Replacing residues in a minibinder against Cas2

Target sequence: MRSLILIAYDISDDKRRTKIFQQLKGFGEAIQYSLFQCKLTGTERAKLRAELWEQIDHSKDRIVMIDIGPEQGRAALALDAFGQPMVDSSAHQGMLIV

Starting binder sequence: SEERKKELVEAIKEENRKEIERIKENLPDNKEEREKMFEEALESHVKLTKKIFKMLGLDKEFEEVLEEYKKELEEVVQ

The target is the CRISPR-associated endoribonuclease Cas2 from Planctomycetota, and the binder is a helical protein of 78 residues. The site is mostly a set of strands, with hydrophobic target residues L6, A8, I31, L35, V64, I66 and I68 bordered by acidic D10, basic R49 and R62, and loops carrying Y33 and H58. The binder lays its first two helices across it. Every structure and every effect on binding described here comes from computation, with no experiment behind it. Each mutant is built on the running best, initially the starting binder, and compared with it.

The first mutant is S44->D. Binder S44, in helix 2, hydrogen bonds to target D10 and rests against target R62. The predicted effect is strongly negative, and no reliable bound arrangement emerges. Aspartate puts a negative charge where a neutral hydroxyl met the D10 carboxylate, so repulsion is the likely cause.

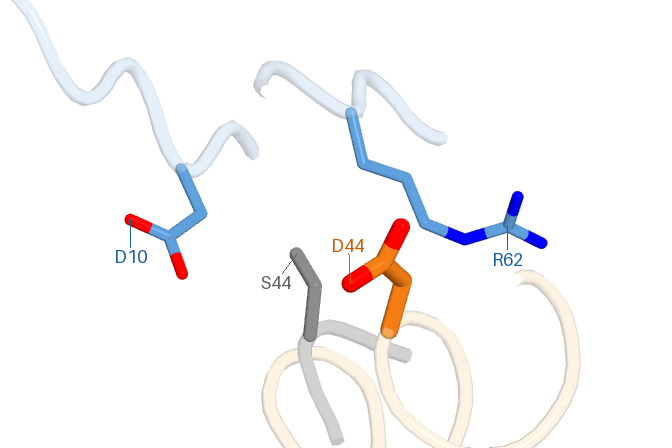
S44->D beside target D10 and R62, with the old side chain in gray, the new one in orange and target residues in blue. In every panel, a dashed line is a polar contact in that particular model; the discussion ignores those that don't recur across predictions.

Next is E7->D + E15->P, both in helix 1. E7 has no lasting target contact, while E15 forms salt bridges with target R45 and R49 and packs against M65 and I66. This mutant is predicted to bind far worse, and its placement is uncertain. Proline is the natural suspect, since it removes the charge and disrupts helical hydrogen bonding, though it is not tested alone.

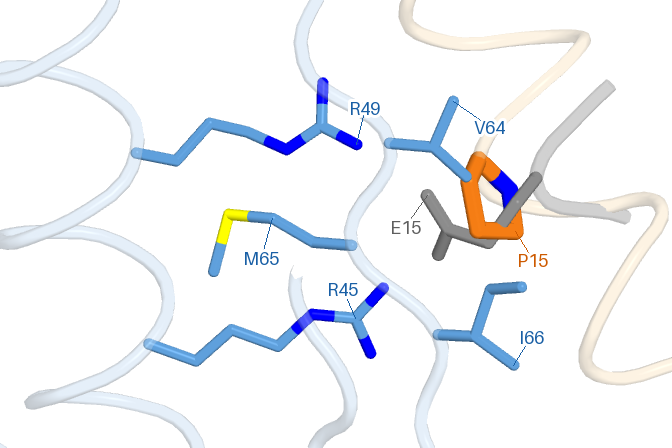
E15->P with target R45, R49, V64, M65 and I66.

L8->M + E15->N changes that same glutamate along with a leucine that lies against target I68. The calculation strongly disfavors the pair and cannot dock it convincingly. Asparagine is short and neutral, so it cannot supply the salt bridges, although methionine may also fit less well than leucine.

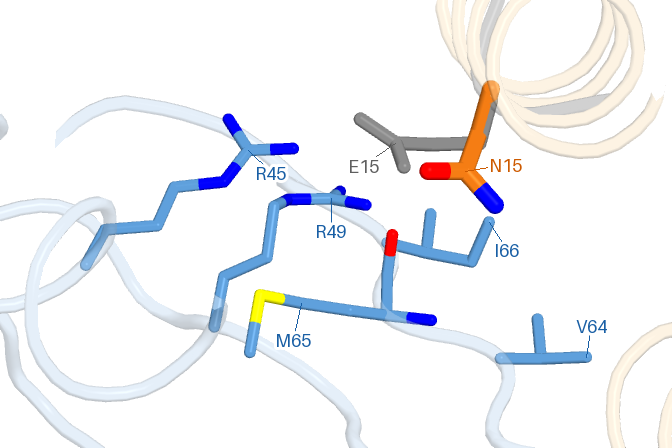
E15->N overlaid on the earlier design's pose, with target R45, R49, M65 and I66.

A11->Q replaces a helix 1 alanine that only grazes target D67. The predicted effect is positive, making this the running best. Q11 packs on target I66 and D67 and hydrogen bonds to the D67 backbone. The whole binder also shifts: its E15 and N16 gain hydrogen bonds to target R62 and its E19 packs there, while some packing on target M65, L35 and I68 is lost. The benefit could come from the longer side chain's reach, the new seating, or both.

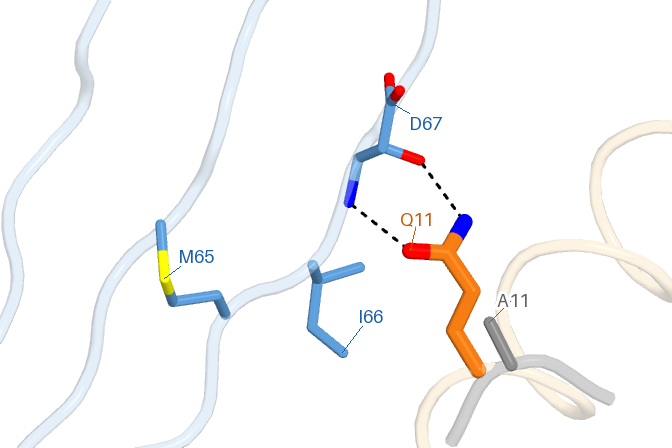
A11->Q with the old binder overlaid on the new pose, near target M65, I66 and D67.

E40->R + H45->A + K47->R + M55->Y reworks helix 2. E40 has no regular partner, H45 brushes target R62, K47 forms a salt bridge with target D10, and M55 packs on target I31. The combination is predicted to bind better and becomes the running best. R40 and A45 make only glancing contact, and R47 keeps the salt bridge. Y55 spreads over target L6, I31 and L35 and hydrogen bonds to Q37, while neighboring binder residues rearrange their contacts. A ring with a polar tip suits a hydrophobic patch with a polar rim, so tyrosine is a plausible contributor, but the four share the credit.

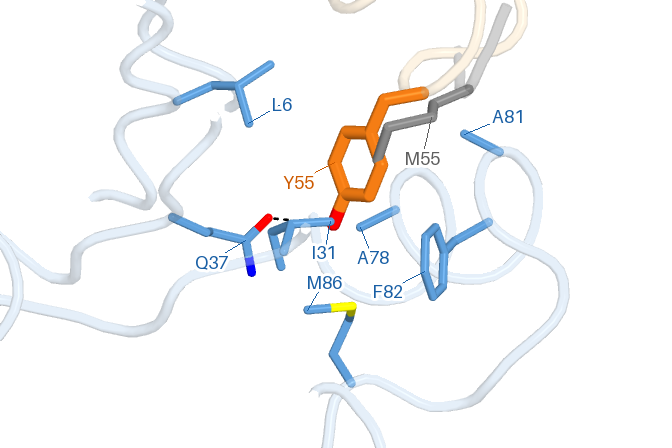
M55->Y among target L6, I31, Q37 and F82.

Then comes K51->P + I52->K + K54->R + G57->A. Binder K51 hydrogen bonds to the backbone of target Y33 and packs on L35, and binder I52 sits on target A8 and V64. K54 and G57 have no steady contact. By the model, this mutant is much less likely to bind, and it finds no dependable pose. Proline within the helix and a charge on the hydrophobic face could each explain that.

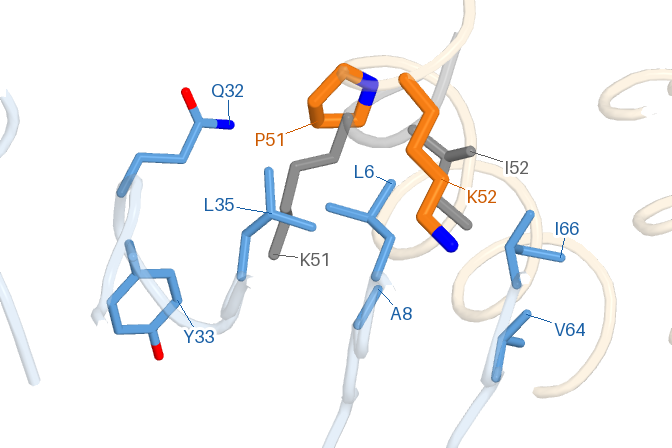
K51->P + I52->K overlaid on the earlier design's pose, with target A8, Y33, L35 and V64.

L8->I + E15->K + N16->S + R22->M targets helix 1. L8 touches target I68, E15 packs on target V64, both E15 and N16 hydrogen bond to target R62, and R22 hydrogen bonds to target H58. The set is predicted to be very harmful. I8 packs on target I66 and I68, but the other three positions lose their hold. Stripping out those polar contacts probably matters, as may placing lysine near the target's arginines.

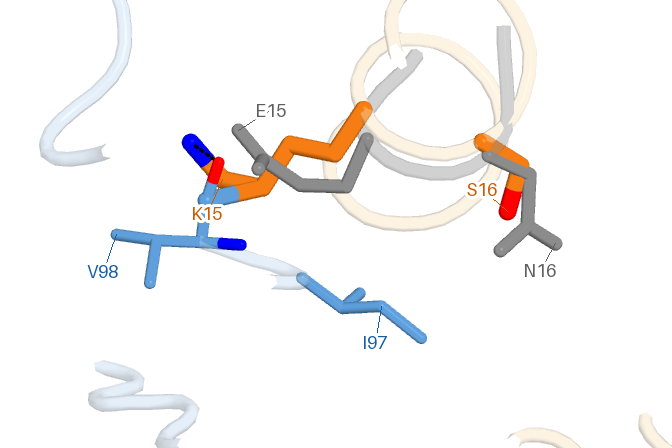
E15->K + N16->S with the old binder overlaid on the new pose, and target I97 and V98.

In N26->K + K51->L, the asparagine has no steady contact, and the lysine meets target Y33 and L35. The pair is predicted to be harmless but no help, so the running best stands. K26 just reaches target H58, and L51 packs on target Q32, S34 and L35. That packing may make up for the lost hydrogen bond to the Y33 backbone.

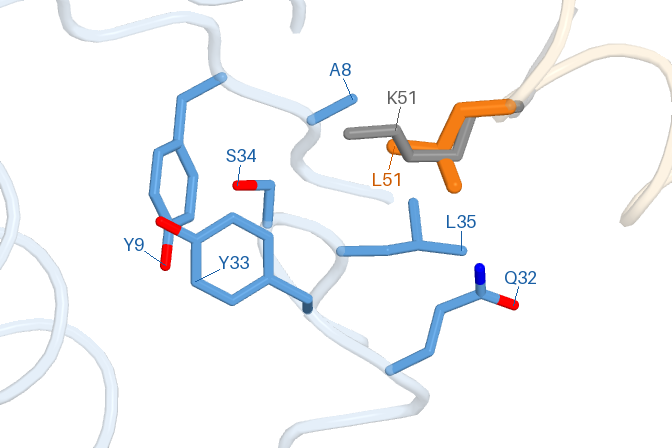
K51->L with target Q32, Y33, S34 and L35.

N26->K + E63->K changes two residues without regular target partners, the second in helix 3. Predicted binding is about the same. K26 again skims target H58 and K63 stays clear of the target, so the interface hardly changes.

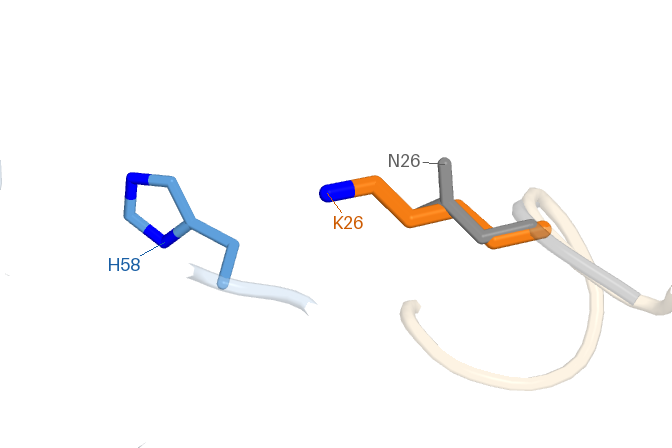
N26->K beside target H58.

Next is E15->T + R40->T + L48->S + G57->I. E15 contacts target R62 and V64, R40 brushes target S59, and G57 has no partner. L48 sits centrally, against target A8, Y9, D10 and R62. The predicted effect is strongly negative, with no trustworthy complex. Serine probably leaves a gap where leucine packed, and threonine lacks glutamate's reach and charge, but their costs cannot be separated.

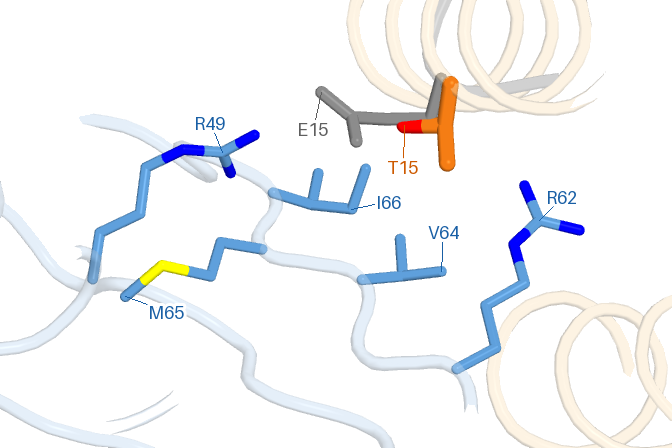
E15->T overlaid on the earlier design's pose, with target R49, R62 and V64.

E63->K + E64->D + Y69->F + Q78->N alters helix 3 and the binder's tail. Of these residues only Y69 touches the target, lightly, at R62. The calculation has no real preference, and the replacements are not kept. F69 makes the same light contact and the others make none, as expected for positions largely outside the interface.

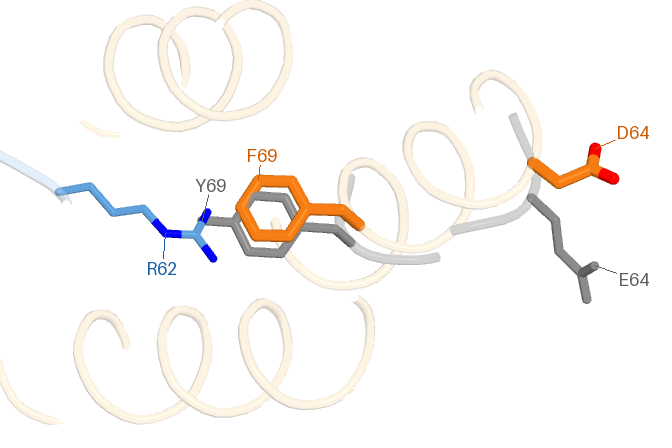
Y69->F + E64->D with target R62.

S44->D + L48->F + K51->M + K54->Y returns to helix 2. S44 hydrogen bonds to target D10, L48 packs around target A8 to D10 and R62, K51 meets target Y33 and L35, and K54 is free. This mutant is predicted to bind far worse. F48 adds packing on target V64, which binder I52 loses, M51 lies on target S34 and L35, and Y54 reaches target L96. D44 sits close to the like charge of target D10, which fits the repulsion inferred for S44->D alone, though the other replacements may contribute.

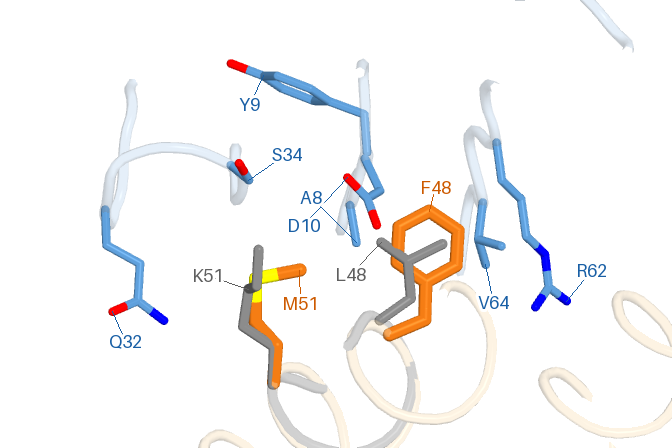
L48->F + K51->M with the old binder overlaid on the new pose, near target A8, D10, S34, R62 and V64.

N26->K + F53->L changes two residues that make no steady contact with the target. The calculation favors this mutant, and it becomes the running best. K26 now packs on target H58 and hydrogen bonds to its backbone, while L53 stays off the target. Since the earlier mutants containing K26 showed no predicted gain, lysine alone is an unconvincing explanation. L53 might adjust the binder's internal packing so that K26 reaches better, but the contacts do not establish that.

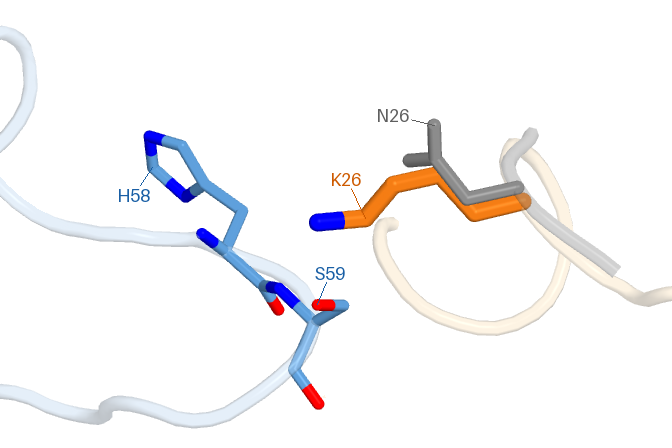
N26->K with target H58 and S59.

Q11->D shortens the side chain that packs on target I66 and D67 and hydrogen bonds to the D67 backbone. The replacement is predicted to be harmless, without any gain, and Q11 stays. D11 only grazes those residues and loses the hydrogen bond. That bond therefore looks dispensable here, and may not be the reason glutamine was favored over alanine.

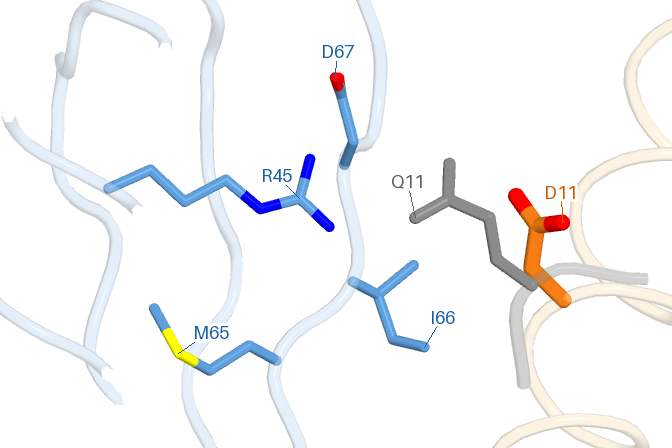
Q11->D with target R45, M65, I66 and D67.

E15->Y replaces a glutamate that, in the running best, forms a salt bridge with target R49, makes a backbone hydrogen bond with R62 and packs on V64. The predicted effect is negative. Y15 keeps only the V64 packing. This single replacement suggests that bulk cannot stand in for an acid here, consistent with every earlier mutant that changed E15.

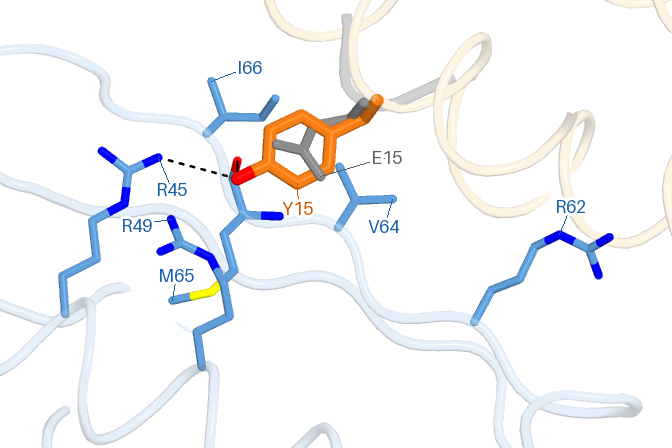
E15->Y with target R45, R49, R62 and V64.

Next is R4->V + E19->D + L48->Q + L58->A. R4 packs on target I68 and hydrogen bonds to its backbone, E19 leans on target R62, L48 occupies its central spot by target A8, and L58 has no contact. By the model, the mutant is less likely to bind. V4 touches target R74 instead, D19 forms a salt bridge with target R62, and Q48 hydrogen bonds to target A8 and R62. However, the packing of position 48 on target A8 and Y9 goes, as does the bond from binder E15 to target R62. The new polar contacts apparently do not repay these losses and the lost grip on I68.

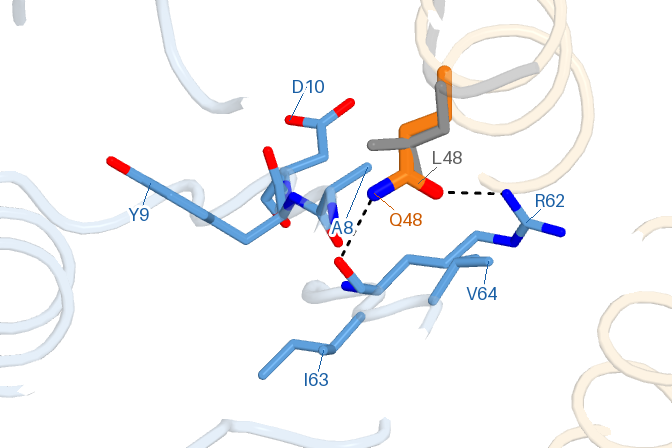
L48->Q with target A8, Y9, D10 and R62.

In S1->V + N16->D + R47->H + K51->V, S1 has no partner, N16 hydrogen bonds to target R62, R47 pairs with target D10, and K51 meets target Y33 and L35. The calculation disfavors the set. V1 makes only faint contact, D16 gains a salt bridge with target R62, and H47 packs on target D10 and Y33 and hydrogen bonds to S34. V51 keeps just the L35 packing, and binder L8 moves from target I68 to F82. Losing the D10 salt bridge is a plausible cost, though it is not isolated.

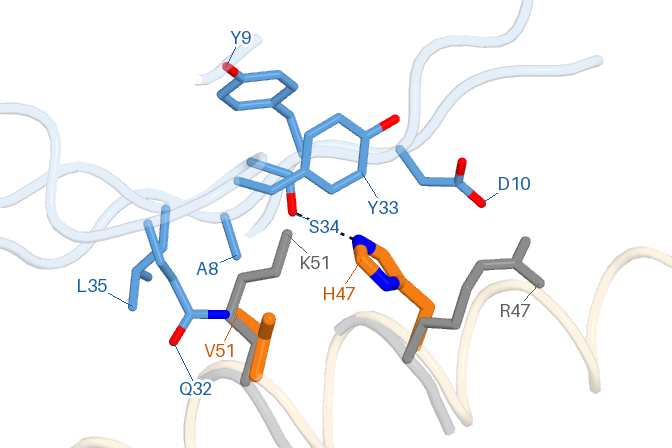
K51->V + R47->H with target D10, Y33, S34 and L35.

S1->Y + K51->L + I52->Y + L58->M changes two residues without contacts, plus K51 by target Y33 and L35 and I52 on target A8 and V64. It is predicted to bind far worse, and the model settles on no clear pose. Leucine at 51 was tolerated earlier, so suspicion falls on Y52, which may be too large for the space isoleucine fills.

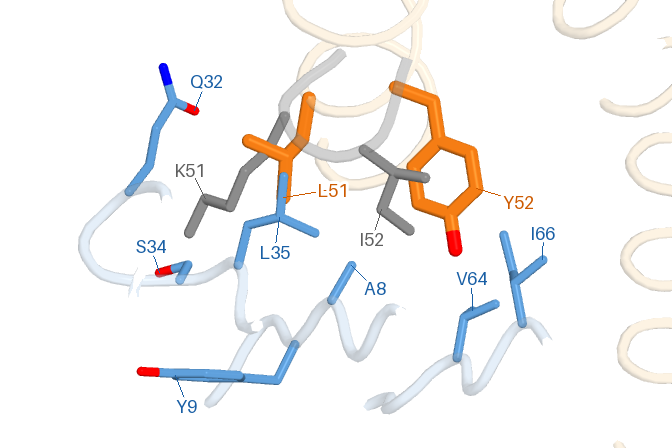
I52->Y + K51->L with target A8, S34, L35, V64 and I66.

R4->K + K5->Q changes the arginine that holds target I68 and a neighbor with no steady contact. The predicted effect is neutral, leaving the running best in place. K4 reproduces both the packing and the backbone hydrogen bond, and Q5 makes no contact, so either long basic side chain seems to serve at position 4.

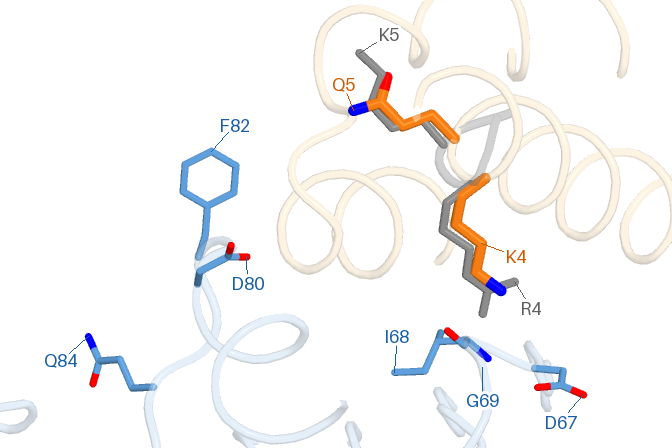
R4->K + K5->Q with target D67, I68, G69 and F82.

The best design overall carries A11->Q + N26->K + E40->R + H45->A + K47->R + F53->L + M55->Y. It has a confidently modelled interface and is predicted to bind far better than the starting binder.

Final binder sequence: SEERKKELVEQIKEENRKEIERIKEKLPDNKEEREKMFERALESAVRLTKKILKYLGLDKEFEEVLEEYKKELEEVVQ

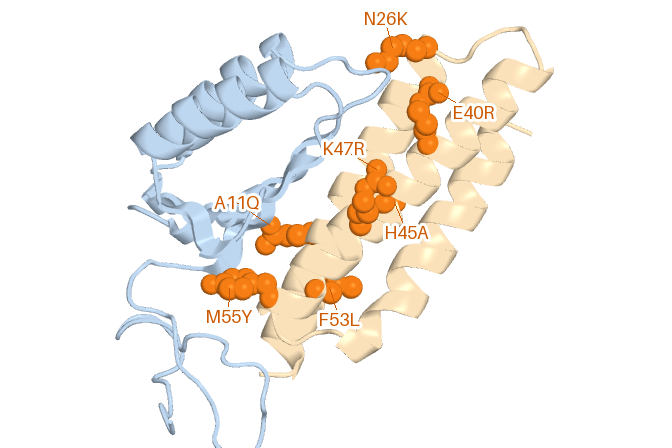
The final complex, with the target in pale blue, the binder in pale orange and side chains that differ from the start as orange spheres.

For this target, the predictions favor a hydrophobic center with well-matched polar edges. Binder L48 and I52 cover the strands around target A8 and V64, while binder L8, I12 and L56 meet target I68, I66 and L6. Medium aliphatic side chains appear to suit 48 and 52, although the alternatives were only tried in combinations. Tyrosine at 55, part of a favored set, covers target L6, I31 and L35 and reaches Q37.

At the edges, the clearest predicted preferences are glutamate at binder 15, facing target R49 and R62, and serine over aspartate at binder 44, facing target D10. The favored designs also keep a basic residue at 47 for target D10, asparagine at 16 for target R62, and long basic side chains at 22 and 26 by target H58. Position 4 accepts arginine or lysine, 11 prefers glutamine to alanine but tolerates aspartate, and 51 tolerates leucine. The calculations argue against an acid beside target D10, giving up binder E15, proline in the contact helices, and polar or oversized residues in the center, and they show little to gain from the helix 3 positions tried.